# Substitutions in a minibinder against group 2 truncated hemoglobin GlbO

The target was group 2 truncated hemoglobin GlbO.

Target sequence: MTQPQRSFYDEVGGHDTFRTLVSRFYQLVREDEILLPLYPEEDLDGAEVRLRMFLEQYWGGPRTYSDQRGHPRLRMRHAPFRIGYLERDAWLRCMHTAVAEIDSQTLDDEHRAELLAYLEMAAHSMVNSPF

Starting binder sequence: GRREELEALIEIVEEEAAASDGLVPLKEHSDRLLAAIERGEFSREQLRRLARLYREIERFAEESARDSEVTEEAMMFRGSAGQRLRAIAERLNR

Predicted structure:
């Protein structure tokens, strides 16, 4: 039988890479005057887990996000996430910084460009104002 | 053949969307769909079926973002669905 093709997830270091990326992103969010207020109460830990599991699955990793999507802990947030251009730009800045900190042996230029292109497209579509 | 492959791909993505409440089709499968849409490989009936699927995904993501506990990833899904919808609309207008 042919070997299964490696997913993007596997090619860039799997769980460890996505954990590092998303953990660093939310560290930056905690220091960001524009983004931090968007997260109600103490939802940052929950947000970190959800985004990591989503990205892992989307890029070809485990299906954990889909398996747990309906779990009460993952669905019991309370405040709407309101995003204008200012918040989008701050989100992208934090993401660009987090992605840039992953070394090139782990995330080579081609994979890095593909990941950044996705995050940029996602950020563009986050704007759901007018407030 | 190719027709059967394309039909199977639609069914896989429909099943993935249903399993994740419309939020997480695998990137590999979504990319294969988009490529086939852009190459004009789907029939008009299949394109209308895909448009219904992606409109539902986009609607769910927008509702989730406004009133729900799942916002960042919902908005990321909305962007992906919107990209597919634009590609479909271009093909249907030919």
């Amino acid at each position: 039988m042919t070997q299964p093709q490696r997913s993007f997830y596997d090619e860039v270091g799997g769980h460890d890479t996505f954990r590092t990326l998303v953990s660093r992103f939310y560290q930056l969010v905690r220091e960001d005057e524009i983004l931090l207020p968007l997260y109600p109460e103490e939802d940052l830990d929950g947000a970190e887990v959800r985004l990591r599991m989503f990205l892992e699955q989307y890029w070809g990793g485990p299906r954990t996000y889909s398996d747990q999507r309906g779990h009460p802990r993952l669905r019991m947030r309370h405040a709407p996430f309101r995003i204008g251009y200012l918040e989008r730009d701050a989100w992208l800045r934090c993401m660009h910084t987090a992605v840039a900190e992953i070394d090139s042996q782990t995330l080579d230029d081609e994979h890095r460009a593909e990941l950044l292109a996705y995050l940029e497209m996602a950020a563009h579509s986050m704007v759901n104002s007018p407030f | 053949g190719r027709r059967e492959e394309l039909e199977a791909l639609i069914e896989i993505v429909e099943e993935e969307a249903a399993a994740s409440d419309g939020l997480v089709p695998l990137k590999e499968h979504s990319d294969r769909l988009l490529a086939a849409i852009e190459r004009g490989e789907f029939s008009r009936e299949q394109l209308r079926r895909l448009a219904r699927l992606y409109r539902e995904i986009e609607r769910f993501a927008e509702e989730s973002a406004r009133d729900s506990e799942v916002t960042e990833e919902a908005m990321m899904f909305r962007g992906s669905a919107g990209q597919r919808l634009r590609a479909i609309a271009e093909r249907l207008n030919r």

Every structure and binding outcome here was computed, not measured in an experiment.

## 1. p.Glu72Met

With p.Glu72Met, in the binder's fourth helix, predicted binding was greatly reduced from the start. Glu72 had hydrogen-bonded to the target's Tyr26, Tyr39 and Trp91, and the variant could not be placed reliably. Methionine lacks a carboxylate to accept those bonds, which probably explained the loss. The starting design remained the running best.

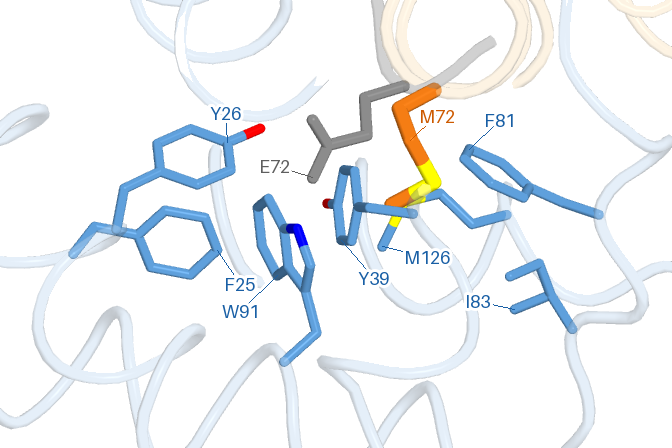
The p.Glu72Met site, with the old side chain gray, the new one orange, and target residues including Tyr26, Tyr39 and Trp91 blue. Here and below, any dashes link polar atoms that lie close in one sampled model; the text follows the consensus of the predictions, so the two can differ.

## 2. p.Ser68Trp

The p.Ser68Trp variant, altered in the loop before helix 4, underperformed in silico and was dropped. Ser68 had only grazed target Ala79, and tryptophan gave no dependable binding arrangement. The bulky indole may have crowded the loop, but the contacts did not establish a cause.

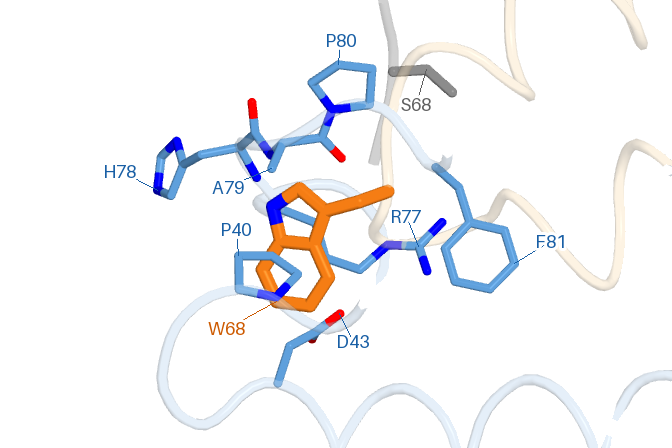
The p.Ser68Trp variant laid onto the earlier pose, with target Asp43, Ala79 and Phe81.

## 3. p.Thr71Arg

The helix 4 substitution p.Thr71Arg greatly improved predicted binding and gave a new running best. Threonine had rested against target Phe81; arginine kept that contact and added a hydrogen bond to the backbone of target Leu38, a job suited to a long side chain tipped with donors. The binder also shifted, so that its Ser68 met target Tyr39 and hydrogen-bonded to target Asp43. These gains apparently outweighed a new approach of like charges between binder Asp67 and that same aspartate.

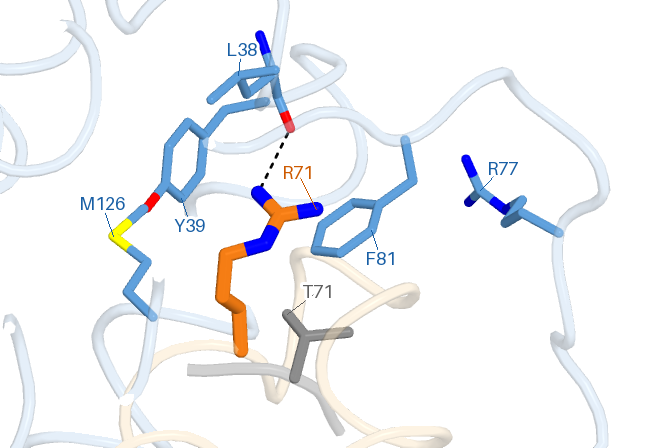
Close-up of p.Thr71Arg with target Leu38, Tyr39 and Phe81.

## 4. p.Arg71Val/p.Glu73Met/p.Gln83Glu

Combining p.Arg71Val/p.Glu73Met/p.Gln83Glu in helix 4 made predicted affinity much lower than for the running best, and none was kept. Valine could not supply Arg71's hydrogen bond, and methionine could not reproduce Glu73's salt bridge to target Arg50 or its hydrogen bond to target Tyr65. Binder Gln83 had only brushed target Met121. No reliable complex emerged, and the loss could not be assigned to any one substitution.

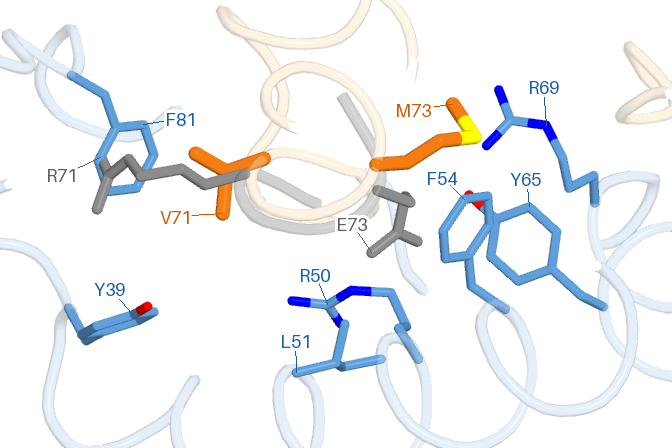
The p.Arg71Val/p.Glu73Met sites with target Arg50, Phe54, Tyr65 and Phe81.

## 5. p.Asp21Leu

For p.Asp21Leu, in the loop after helix 1, the predicted effect was strongly negative, so aspartate stayed. It had made glancing contact with target Tyr65, Ser66 and Gln68, whereas leucine settled against target Pro72. Binder Val24 gained contact with target Tyr58, but binder Glu69 lost its salt bridge to target Arg75, and binder Glu72 left target Phe25. Those distant losses may have mattered more than the added nonpolar contacts.

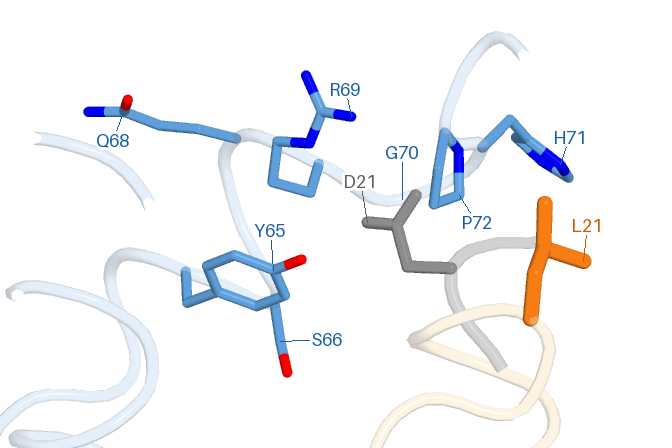
Close-up of p.Asp21Leu with target Tyr65, Ser66, Gln68 and Pro72.

## 6. p.Ser64Leu

Predicted binding was essentially unchanged by p.Ser64Leu in helix 3, and the running best stood. Serine had skimmed target His71, and leucine merely skimmed target Leu74. The larger side chain presumably buried too little surface to matter.

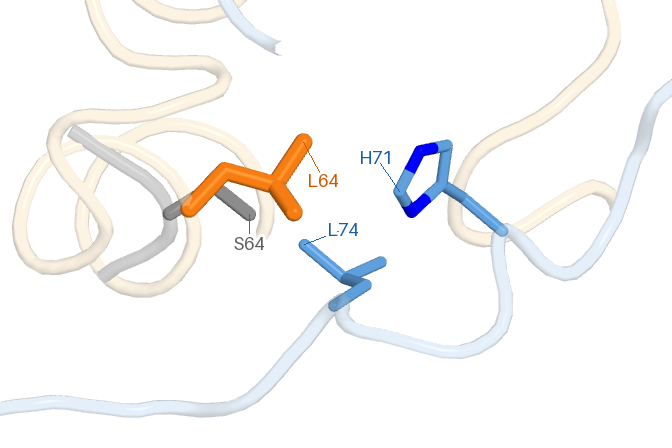
The p.Ser64Leu site with target His71 and Leu74.

## 7. p.Glu72Arg

The charge reversal p.Glu72Arg was predicted to destabilize the complex severely and was discarded. In the running best, Glu72 lay among target Phe25, Tyr26, Tyr39, Leu51 and Trp91, hydrogen-bonding to both tyrosines and the tryptophan. With arginine, the binder's placement became uncertain. A longer side chain that donates hydrogen bonds was probably a poor match for a pocket already lined with donors.

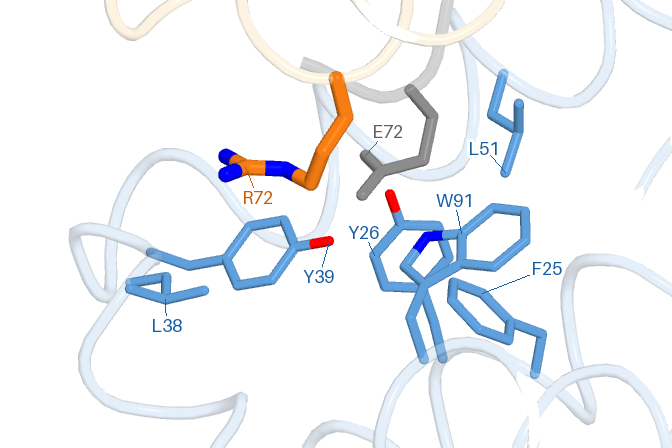
Close-up of p.Glu72Arg with target Phe25, Tyr26, Tyr39, Leu51 and Trp91.

## 8. p.Ser20Pro/p.Arg66Gly/p.Glu73Tyr

The p.Ser20Pro/p.Arg66Gly/p.Glu73Tyr variant underperformed the running best in silico and was set aside. Loop position 20 lost its faint contact with target Arg69, while position 66 in helix 3 stayed marginal. Binder Tyr73 still lay against target Phe54 and Tyr65 and reached Pro72, but lacked glutamate's hydrogen bond and salt bridge; binder Glu69 paired with target Arg50 instead. Proline and glycine also alter backbone preferences, so any of the substitutions could have contributed.

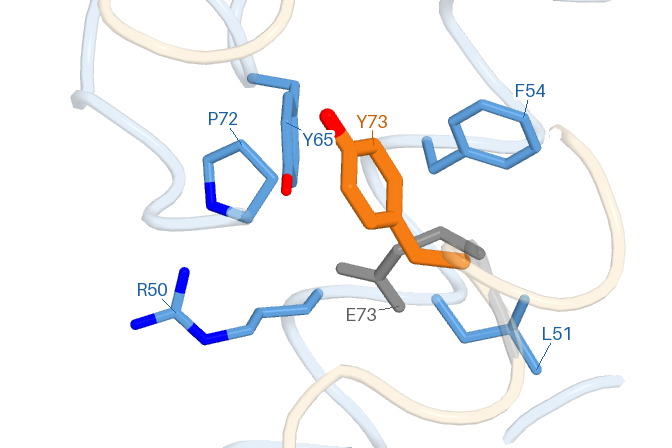
The p.Glu73Tyr site with target Arg50, Phe54, Tyr65 and Pro72.

## 9. p.Phe77Val

Predicted affinity was higher with p.Phe77Val in helix 4, and this variant became the running best. Both side chains contacted target Phe54, but with valine present, binder Pro25 also met target Phe54, Gln57 and Tyr58. The smaller residue may have let that loop settle differently. Some contacts were given up, including binder Val24's with target Tyr65 and the backbone hydrogen bond between binder Lys27 and target Tyr58.

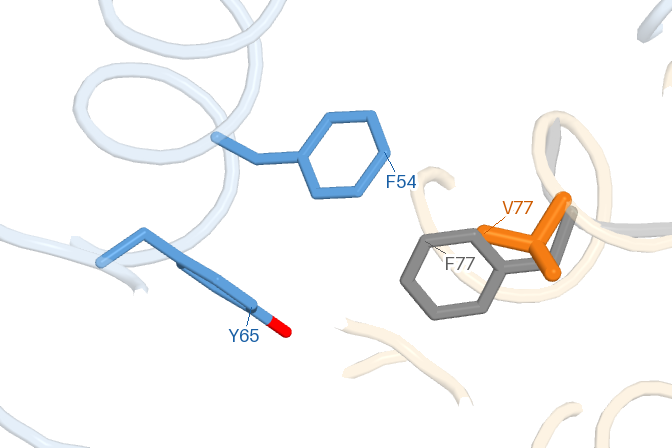
Close-up of p.Phe77Val with target Phe54 and Tyr65.

## 10. p.Pro25Asn/p.Glu69Gly/p.Val70Phe

Together, the loop substitutions p.Pro25Asn/p.Glu69Gly/p.Val70Phe were predicted to stabilize the complex, and all entered the running best. Gly69 removed a negative charge near target Asp43 and hydrogen-bonded through its backbone to target Arg50. Where Val70 had scarcely reached that arginine, Phe70 lay against it and along the target loop from Arg69 to Pro72.

Binder Asn25 kept proline's contacts with target Phe54 and Tyr58, though not Gln57 or Tyr65. Nearby, binder Leu26 picked up target Gln57 and Arg63, and binder Lys27 regained its backbone bond. Less repulsion and broader aromatic contact were both plausible benefits, but no variant separated them.

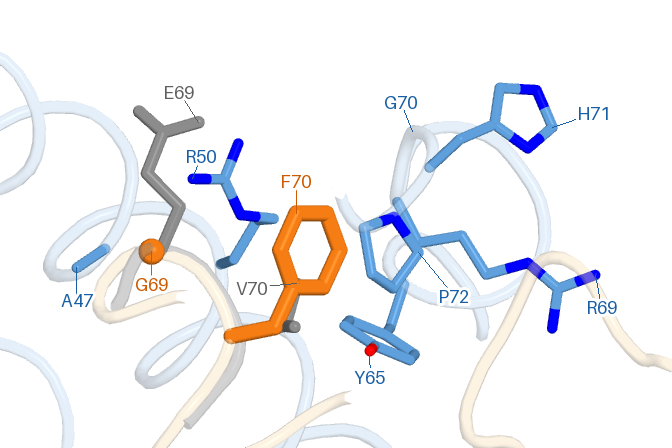
The p.Glu69Gly/p.Val70Phe sites with target Arg50, Arg69, Gly70, His71 and Pro72.

## 11. p.Gly22Gln/p.Lys27Met/p.Gly69His

With p.Gly22Gln/p.Lys27Met/p.Gly69His, predicted binding was sharply reduced, leaving the running best in place. Lys27, in helix 2, had lain against target Tyr58 and Trp59 and formed a salt bridge with target Glu114, which methionine cannot do. Of the binder's loop glycines, Gly22 had grazed target Arg69 and Gly69 had bonded to target Arg50; both may have allowed turns that larger residues resist. The variant gave no trustworthy arrangement, and the individual effects remained unresolved.

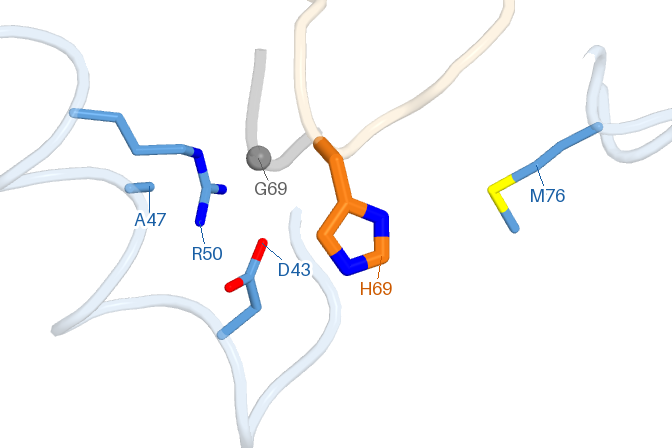
Close-up of p.Gly69His with target Asp43, Ala47, Arg50 and Met76.

## 12. p.Arg66Glu

In helix 3, p.Arg66Glu had a negative predicted effect and was not retained. Arg66 had by now come to rest against target Phe81, whereas glutamate only brushed target His78. Binder Asn25, Phe70 and Arg71 also lost contact with target Phe54, Pro72 and Phe81, respectively. Arginine's long chain and flat cationic tip probably suited the aromatic ring better than a carboxylate did.

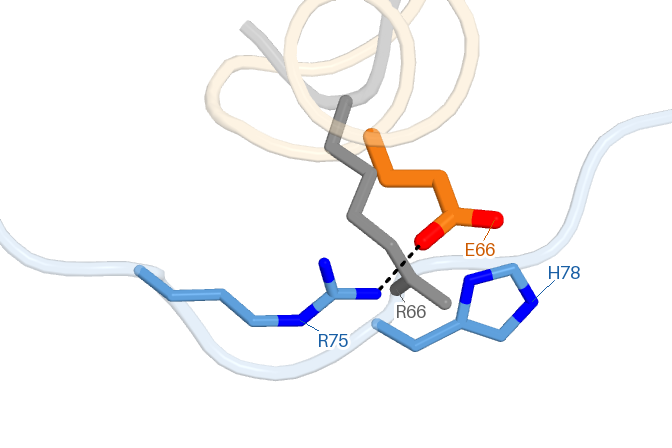
The p.Arg66Glu site with target Arg75 and His78, the old binder laid onto the new pose.

## 13. p.Asp67Val

The loop substitution p.Asp67Val lowered predicted affinity and was dropped. Despite lying near target Asp43, binder Asp67 had made both a salt bridge with target Arg73 and a hydrogen bond to its backbone. Valine only skimmed target Met76 and Arg77. The binder shifted, bringing its Phe70 against target Leu38, Tyr39 and Ile83 while its Ser68 lost hold of target Tyr39 and Asp43. The aspartate's polar bonds seemed worth more than relief from repulsion.

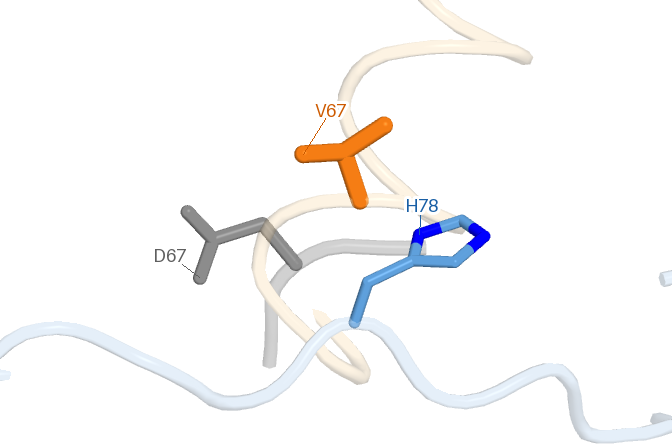
The p.Asp67Val site with target His78, the old binder laid onto the new pose.

## 14. p.Arg71Val

On its own, p.Arg71Val underperformed in silico, so arginine stayed. Valine made no consistent target contact, giving up both the Leu38 backbone bond and the contact with Phe81. A salt bridge between binder Glu73 and target Arg50 appeared, but binder Asn25 and Ser68 parted from target Phe54 and Tyr39, respectively. Like the original threonine, valine was probably too short to span the gap that arginine crossed.

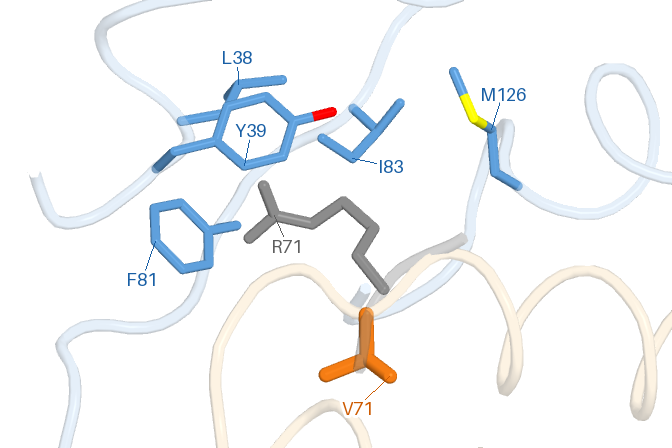
Close-up of p.Arg71Val with target Leu38, Tyr39 and Phe81.

## 15. p.Glu72Phe

The predicted effect of p.Glu72Phe in helix 4 was strongly negative, and glutamate was kept. Phenylalanine contacted target Tyr39, Trp91 and Met126 but made none of the hydrogen bonds to Tyr26, Tyr39 and Trp91. Binder Ser68 also lost its bond to target Asp43. Although the pocket was rich in aromatic rings, their polar groups appeared to call for an acceptor more than another ring.

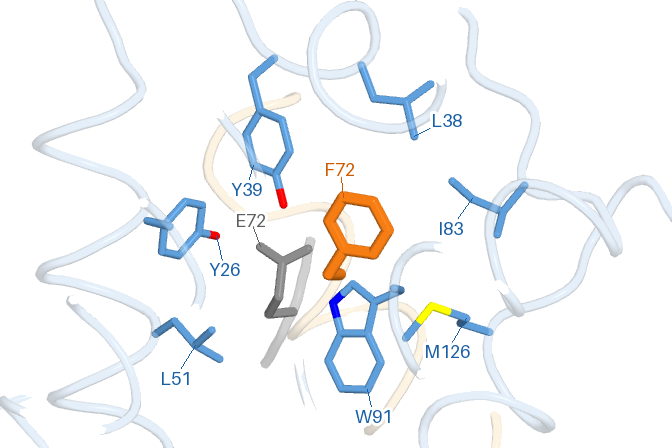
The p.Glu72Phe site with target Tyr26, Tyr39, Trp91 and Met126.

## 16. p.Glu73Ile

One position along the helix, p.Glu73Ile left predicted binding about the same and was not adopted. Isoleucine lost the hydrogen bond to target Tyr65 but stayed against that ring and Phe54, and also reached target Arg50 and Leu51. Meanwhile, the backbone of binder Leu23 bonded to the tyrosine, and binder Met76 left target Trp91. The gains and losses seemingly balanced.

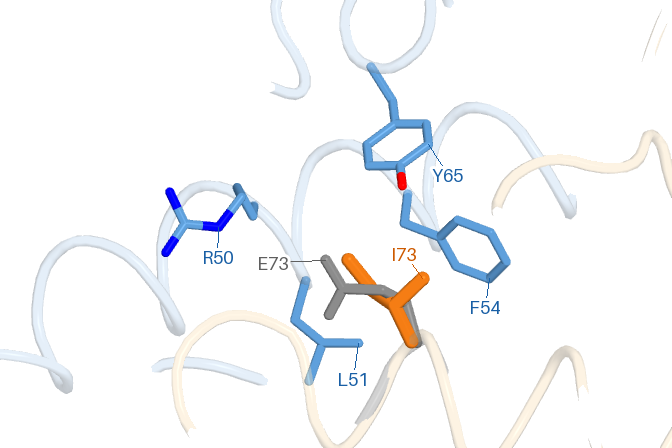
Close-up of p.Glu73Ile with target Arg50, Leu51, Phe54 and Tyr65.

## 17. p.Arg66Met

With p.Arg66Met in helix 3, predicted affinity was lower, and the running best held. Methionine lay against target Pro80 instead of Phe81. Binder Arg71 also left that ring, meeting target Ile83, and binder Glu72 fitted less closely against target Tyr26. As with glutamate at position 66, losing the aromatic contact may have contributed; a long, flexible side chain was apparently not enough.

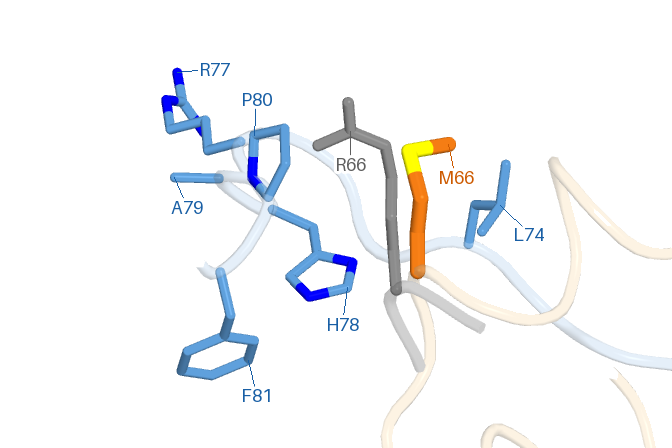
The p.Arg66Met site with target His78, Pro80 and Phe81.

## 18. p.Glu72Met

Made this time in the current running best, p.Glu72Met was predicted to destabilize the complex greatly and was discarded. Of glutamate's target partners, methionine kept only Trp91, without a hydrogen bond. The binder shifted, and its Ser68 separated from target Tyr39 and Asp43. The substitutions accumulated elsewhere evidently could not make up for the missing carboxylate.

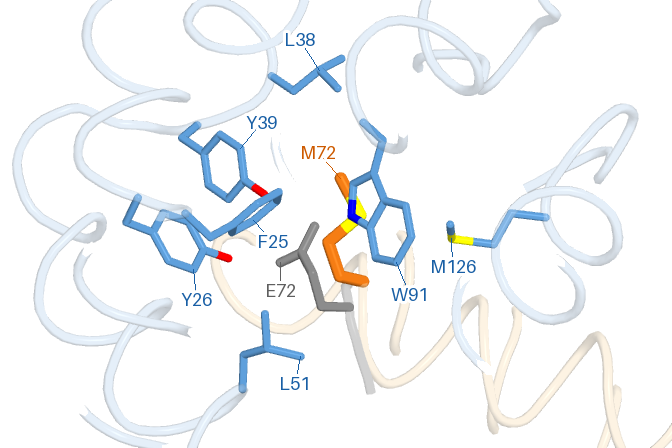
Close-up of p.Glu72Met with target Phe25, Tyr26, Tyr39, Leu51 and Trp91.

## The final design and what the predictions favor

The overall best was variant 10, which carried p.Pro25Asn/p.Glu69Gly/p.Val70Phe/p.Thr71Arg/p.Phe77Val. It far outperformed the start in silico, and its interface was modelled with confidence.

Final binder sequence: GRREELEALIEIVEEEAAASDGLVNLKEHSDRLLAAIERGEFSREQLRRLARLYREIERFAEESARDSGFREEAMMVRGSAGQRLRAIAERLNR

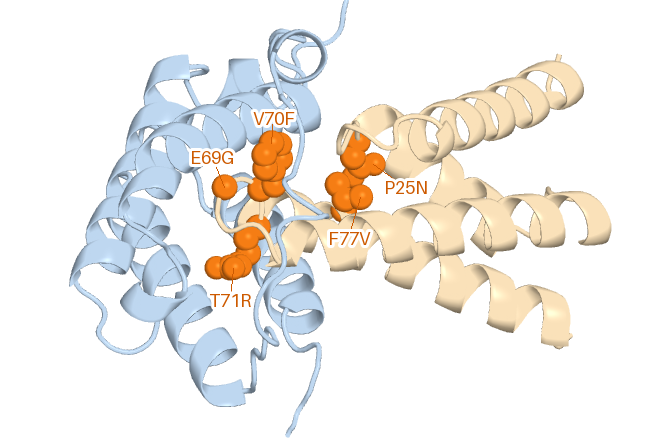
The whole final complex, with the target pale blue, the binder pale orange, and side chains that differ from the start as orange spheres.

Above all, the predictions favored glutamate at binder position 72, accepting hydrogen bonds from target Tyr26, Tyr39 and Trp91. Around it, they favored Arg71 reaching the backbone of target Leu38, Arg66 against target Phe81, and Asp67 paired with target Arg73. Valine was preferred to phenylalanine at 77, while position 73 accepted either glutamate or isoleucine.

Binder Asn25, Gly69 and Phe70 were favored as a group. Binder Met75 and Met76 supplied nonpolar contact around target Trp91 and Ala122, and binder Lys27 held target Tyr58 and Glu114, although the methionines were never varied and the lysine was never changed alone.

The predictions argued against nonpolar or positive side chains at binder position 72, short branched ones at 71, valine at 67, glutamate or methionine at 66, tryptophan at 68 and leucine at 21. Across these variants, keeping well-placed polar groups generally served predicted binding better than trading them for hydrophobic bulk.